# A nanobody against bacterioferritin, mutation by mutation

Let's begin with a tyrosine. It sat on a helix of bacterioferritin, a bacterial iron-storage protein, beside a stretch of methionines and isoleucines bordered by charged residues. Our starting nanobody gathered its framework and CDR3 around that ring.

Here is the target: MEKAKIIEALNKDRADELAAIIQYMGHHYMAEGMESPAVIEMFKSTAIDEMKHAEMLAERISYLGGEPTTQPSNIKRGGDLRKMIQDDLGSENAAIAQYKEHIKLCAEEGDPTSRTMLEGILSDEEGHADNWETTLGIKK

And here is the starting binder: QVQLVESGGGLVQAGGSLRLSCAASGSIKNALFVGWYRQAPGKQRELVAAIISDGTIFYADSVKGRFTLSRDNAKNTVYLQMNSLKPEDTAVYYCNVIGKGQYWGQGTQVTVSS

Predicted structure:
Amino acid sequence: MEKAKIIEALNKDRADELAAIIQYMGHHYMAEGMESPAVIEMFKSTAIDEMKHAEMLAERISYLGGEPTTQPSNIKRGGDLRKMIQDDLGSENAAIAQYKEHIKLCAEEGDPTSRTMLEGILSDEEGHADNWETTLGIKK
Amino acid sequence: QVQLVESGGGLVQAGGSLRLSCAASGSIKNALFVGWYRQAPGKQRELVAAIISDGTIFYADSVKGRFTLSRDNAKNTVYLQMNSLKPEDTAVYYCNVIGKGQYWGQGTQVTVSS
Repeated sequence: MEKAKIIEALNKDRADELAAIIQYMGHHYMAEGMESPAVIEMFKSTAIDEMKHAEMLAERISYLGGEPTTQPSNIKRGGDLRKMIQDDLGSENAAIAQYKEHIKLCAEEGDPTSRTMLEGILSDEEGHADNWETTLGIKK
Repeated sequence: QVQLVESGGGLVQAGGSLRLSCAASGSIKNALFVGWYRQAPGKQRELVAAIISDGTIFYADSVKGRFTLSRDNAKNTVYLQMNSLKPEDTAVYYCNVIGKGQYWGQGTQVTVSS
């Protein structure tokens, strides 16, 4: 196990989760008073899941002897409701791709605990993407 | 059930300081998310600063280095210290807490004159 490689990957994931929390909560605030109260609640509920993911990543990084990042990656915000949903779906799809890469890395480095954690997070992200695809009327 | 009351807003000259308070009627120690957002007339709401459950603090780029978010768990209060205020900071400021449920304040006006 090369802990430094795993810590670096998990911190990239954490930076993206911090960005997602802020982006999705930003969209939740901005969407108030727009159409579809259910969509407004989906921004919040999705952000809450990302809060849990960010905490799980921080705990694992610390266990491995790393320092959890406090710096979010890039955040998208603004536009109409459709743009906000499209931006969030884009963020979910990017996260899905990156978690798949990091799951492979954890397997290669012999860290089954990190691998299993990331597989759980990946399942949540696929659920988020499916919800937004359904909301936009896009089928896979 | 948690109620939030914002205070500390007012009129201040550019370059001045204000400290906003958000007093909660119940414990905020284990909140998942505590955020301040603001809305200027005719503008979309924007997130200004937030504390996440693990203690991580986020600041919007427009306020980094000028605003400081803190909390006092014994008083169930969240503070936003706003220094070096600019006319662009003029807005109604709201706090939001997510814990067992989601709770909103009713807002406090901040006006920064040039």

Numbering runs sequentially along each chain, with no antibody scheme. All structures and binding changes were computed, and none was checked by experiment. Each variant was built on the best design so far, which I'll call the reference.

## 1. T56E+I98N

Under T56E+I98N, predicted affinity moved sharply downward. In CDR2, T56 had hydrogen-bonded to the target's R14 and touched L18 and T70; in CDR3, I98 had rested on the target's M25, K44 and I48. The variant could not be placed reliably. Both mutations put more polar groups against greasy surfaces, so either could have been responsible.

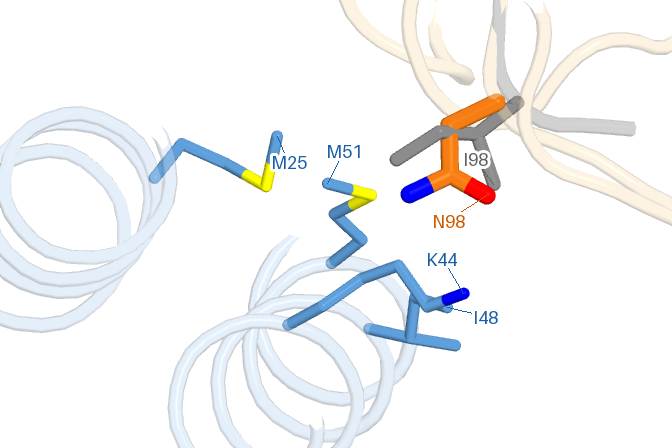
I98N laid onto the earlier design's pose near target M25, K44, I48 and M51, with the old side chain gray, the new one orange and target residues blue. Only one of the repeated predictions is pictured each time, with dashes for its possible hydrogen bonds; the discussion ignores those that don't recur across predictions.

## 2. Q102R

Here's what Q102R did to this binder: it lowered predicted affinity drastically. This CDR3 glutamine had hydrogen-bonded to the target's H28 and K44, and with arginine no trustworthy pose emerged. A positive charge beside that lysine was plausibly repelled.

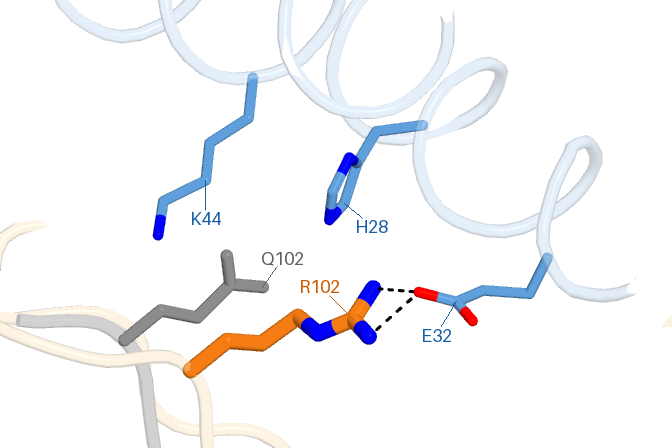
Q102R with target H28, E32 and K44.

## 3. T56V

Against the target, the T56V variant was predicted to perform better than the reference, and took its place. Valine gave up the hydrogen bond to the target's R14 but stayed against L18 and T70. It is nearly threonine's shape, with a methyl for the hydroxyl, so I infer that nonpolar contact was worth more here than that bond.

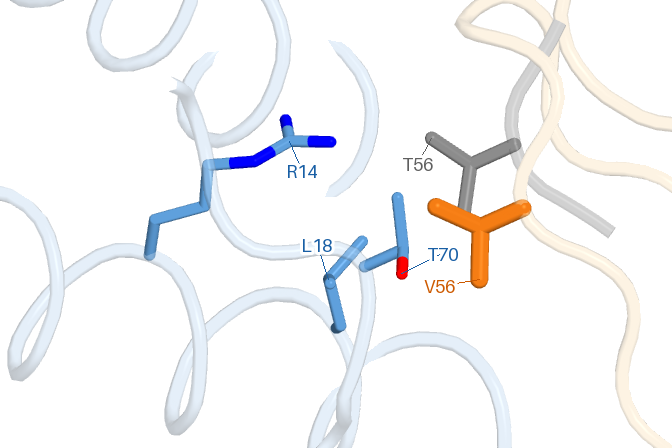
T56V with target R14, L18 and T70.

## 4. L32K+S53V

L32K+S53V versus the reference: stronger, by prediction, and both were carried forward. In CDR1, leucine had only grazed the target's I48, M51 and E55; lysine lay against M51 and made a salt bridge with E55. In CDR2, valine traded serine's hydrogen bond to E55 for packing against M51 and E55. The binder's L47 lost touch with target I22. Both mutations looked chemically suitable, and I can't divide the credit.

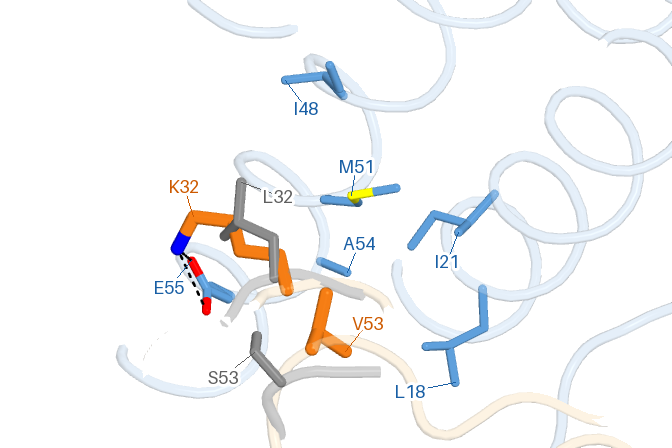
L32K+S53V with target I21, M51, E55 and their neighbors.

## 5. V53A

Here's my read on V53A: probably a loss in predicted affinity. Alanine left the target's M51 and scarcely reached E55, while the binder's K32 lost both its M51 contact and its salt bridge. Valine's bulk may have filled this spot and helped position the lysine, so it stayed.

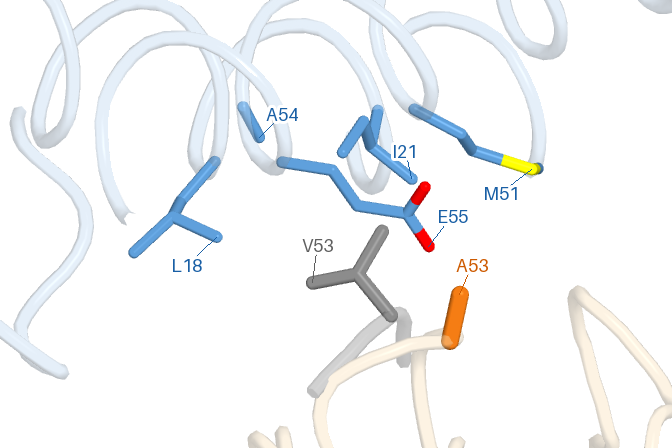
V53A with target I21, M51, A54 and E55.

## 6. Q102M

Under Q102M, predicted affinity hardly moved, and glutamine was kept. Methionine still leaned on the target's K44 but lost the hydrogen bonds to it and H28. Those bonds were apparently dispensable, which suggests that arginine's trouble was its charge or size.

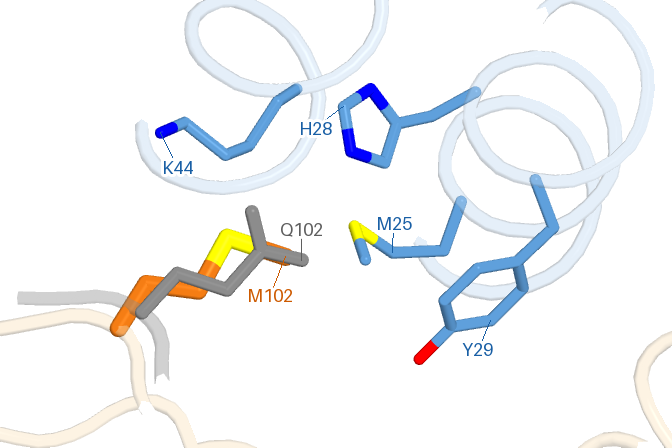
Q102M with target M25, H28, Y29 and K44.

## 7. I52L

Here's what I52L did: it left predicted affinity about the same. This CDR2 isoleucine had touched the target's L18, I21 and I22, whereas leucine held only I22, and the binder's K32 slipped off target M51. The contacts don't explain the tie. The reference stood.

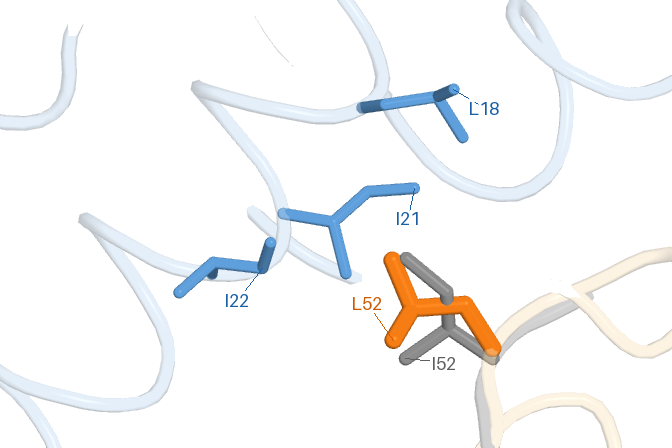
I52L with target L18, I21 and I22.

## 8. F58Q

Against the target, F58Q was predicted to do far worse than the reference. This CDR2 phenylalanine had covered the target's I22 and I75, and without it the model found no convincing complex. A polar amide was presumably a poor cover for isoleucines.

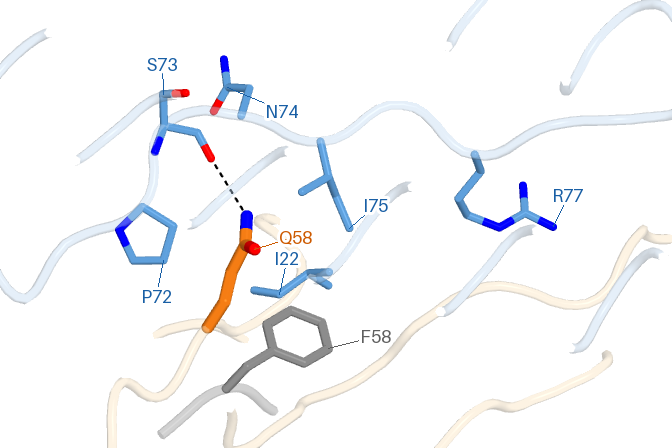
F58Q with target I22, P72, I75 and R77.

## 9. F58W

F58W versus the reference: stronger in the prediction, making it the new reference. Tryptophan kept the target's I22 and I75 and also reached R77. The binder's framework L47 gained contact with target G26 and a backbone hydrogen bond to R77. The larger ring probably covered more surface and helped seat the framework.

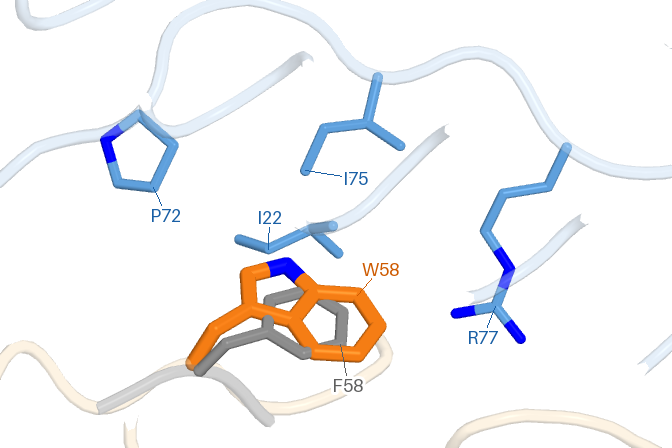
F58W with target I22, P72, I75 and R77.

## 10. N96S

My read on N96S: probably no real difference in predicted affinity. Like asparagine, serine at this CDR3 position touched and hydrogen-bonded to the target's Y29, our opening tyrosine, although the binder's F33 lost target I21. Either small polar side chain seemed to serve, and asparagine remained.

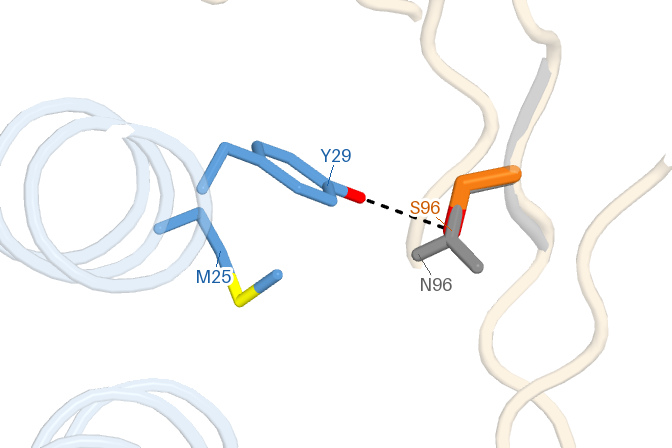
N96S with target M25 and Y29.

## 11. F33P

Under F33P, predicted affinity fell steeply. This CDR1 ring had spanned the target's I21, M25, Y29 and M51; proline retained only the methionines. The binder's L47 also lost its new contacts, and K32 its packing on target E55. Proline likely covered too little, and may have distorted the loop.

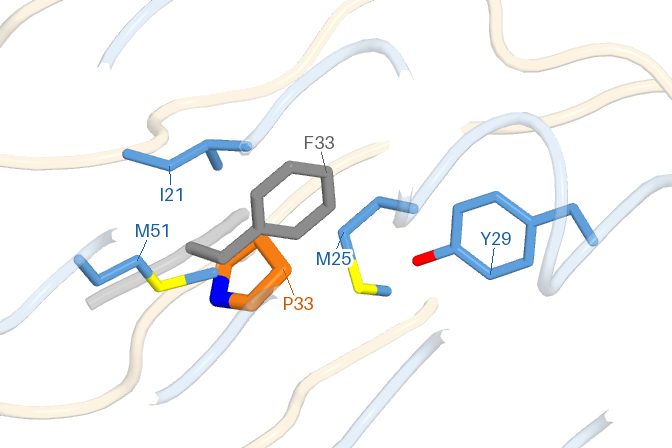
F33P with target I21, M25, Y29 and M51.

## 12. K32R

Here's what K32R did: it kept predicted affinity essentially unchanged, so lysine stayed. Arginine preserved the salt bridge to the target's E55 and added packing on M51 and K52, but brought its charge close to K52's. Elsewhere, binder L47 left target G26, and binder D54 was no longer close to the like-charged E55. Gains and costs may have cancelled.

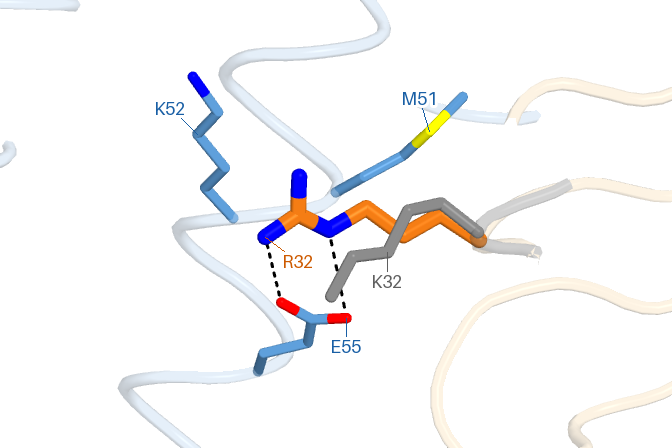
K32R with target M51, K52 and E55.

## 13. W58R

Against the target, W58R was predicted to perform much worse than the reference. Tryptophan's hold on the target's I22, I75 and R77 gave way to no dependable pose. Arginine is large, but it would presumably put a charge on the isoleucines, close to another arginine.

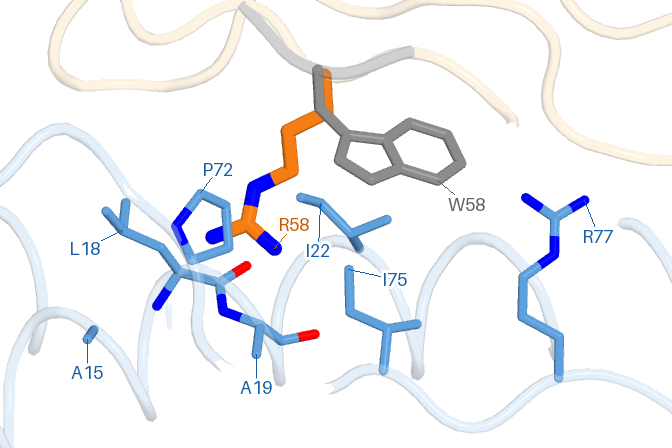
W58R laid onto the earlier design's pose, with target I22, P72, I75 and R77.

## 14. W58E

W58E versus the reference: far weaker, as computed. Again the binder's placement was uncertain. Glutamate might have paired with the target's R77, yet it fared like glutamine and arginine. The common thread seemed to be losing an aromatic face over I22 and I75.

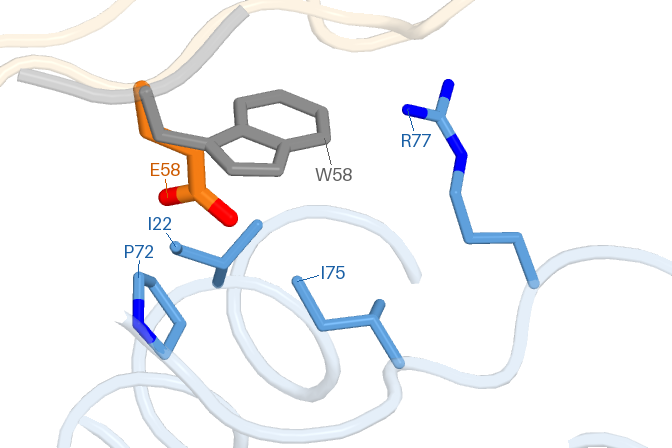
W58E laid onto the earlier design's pose, with target I22, P72, I75 and R77.

## 15. F33M+Q102H

My read on F33M+Q102H: probably a loss in predicted affinity. Methionine kept the target's M25 and M51 but missed I21 and Y29. Histidine held the target's K44 but dropped the bond to H28, and binder L47 left target G26. Since Q102M had shed that bond harmlessly, I suspect the missing ring, though neither mutation was tried alone.

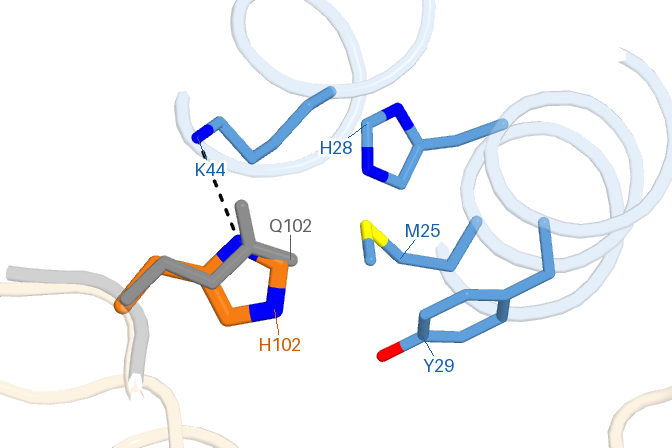
Q102H with target M25, H28, Y29 and K44.

## 16. N96L

Under N96L, predicted affinity moved downward. Leucine lost both the hydrogen bond and the packing with the target's Y29, and merely brushed M25. A new bond from binder Y37 to M25's backbone did not compensate. Given that serine was tolerated, this position probably needed a small polar partner for the tyrosine.

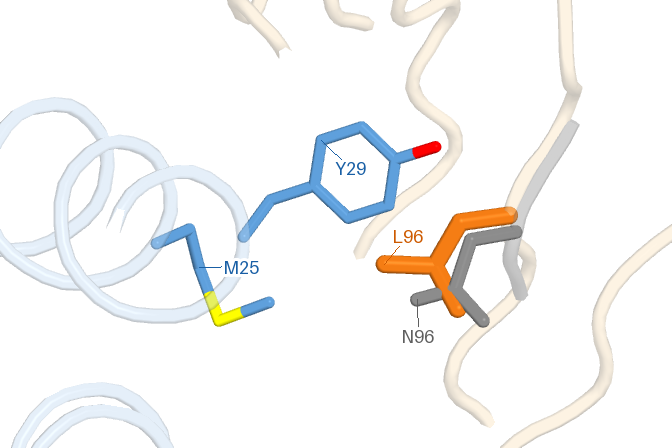
N96L with target M25 and Y29.

## 17. V56S

Here's what V56S did: it greatly lowered predicted affinity. Valine had rested on the target's L18 and T70, and serine yielded no credible pose. Serine offers a hydroxyl, as threonine did, but no methyl, so branched nonpolar bulk was probably what counted.

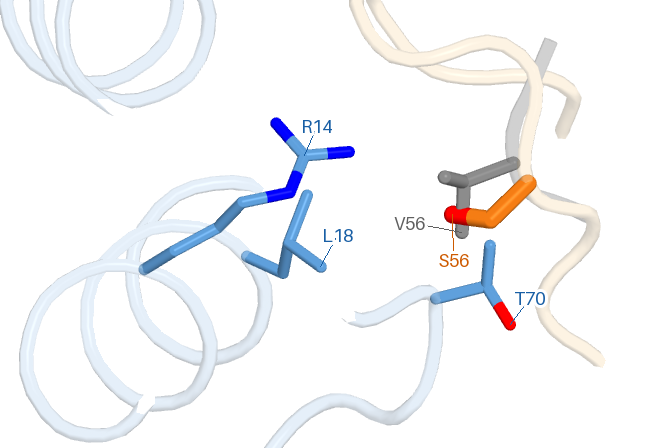
V56S laid onto the earlier design's pose, with target R14, L18 and T70.

## What this target wants

The best design came from variant 9 and carried L32K+S53V+T56V+F58W. Its interface was modelled with confidence, and its predicted binding was far better than the start's.

Here is its sequence: QVQLVESGGGLVQAGGSLRLSCAASGSIKNAKFVGWYRQAPGKQRELVAAIIVDGVIWYADSVKGRFTLSRDNAKNTVYLQMNSLKPEDTAVYYCNVIGKGQYWGQGTQVTVSS

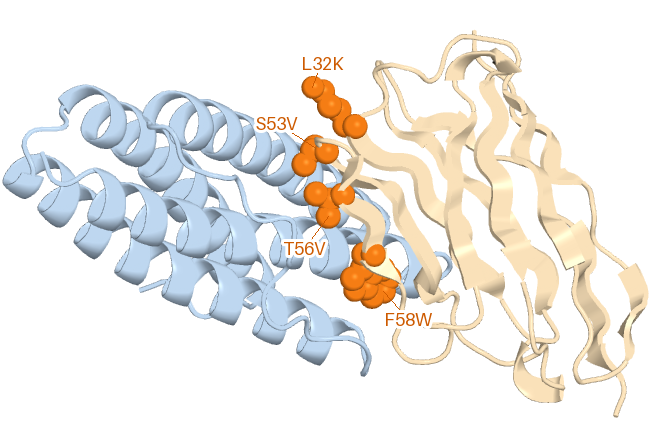
The whole final complex, target pale blue and binder pale orange, with side chains that differ from the start as orange spheres.

The predictions favored covering the target's greasy surface. That meant an aromatic at binder position 58, preferably tryptophan, over target I22 and I75, and phenylalanine at 33 over target I21, M25, Y29 and M51. Valine suited binder positions 53 and 56, and either isoleucine or leucine served at 52. Binder I98 lay on target M25 and I48, but was never changed alone.

Among polar contacts, they favored lysine or arginine at binder position 32, facing target E55, and asparagine or serine at 96, bonded to target Y29. The binder's Y37, R45, L47 and W104 also surrounded that tyrosine, though none was varied. Position 102 accepted neutral glutamine or methionine.

What the predictions argued against in the binder was a polar or charged side chain at 58, shrinking 53 or 56, proline at 33, leucine at 96, and arginine at 102, beside the target's K44.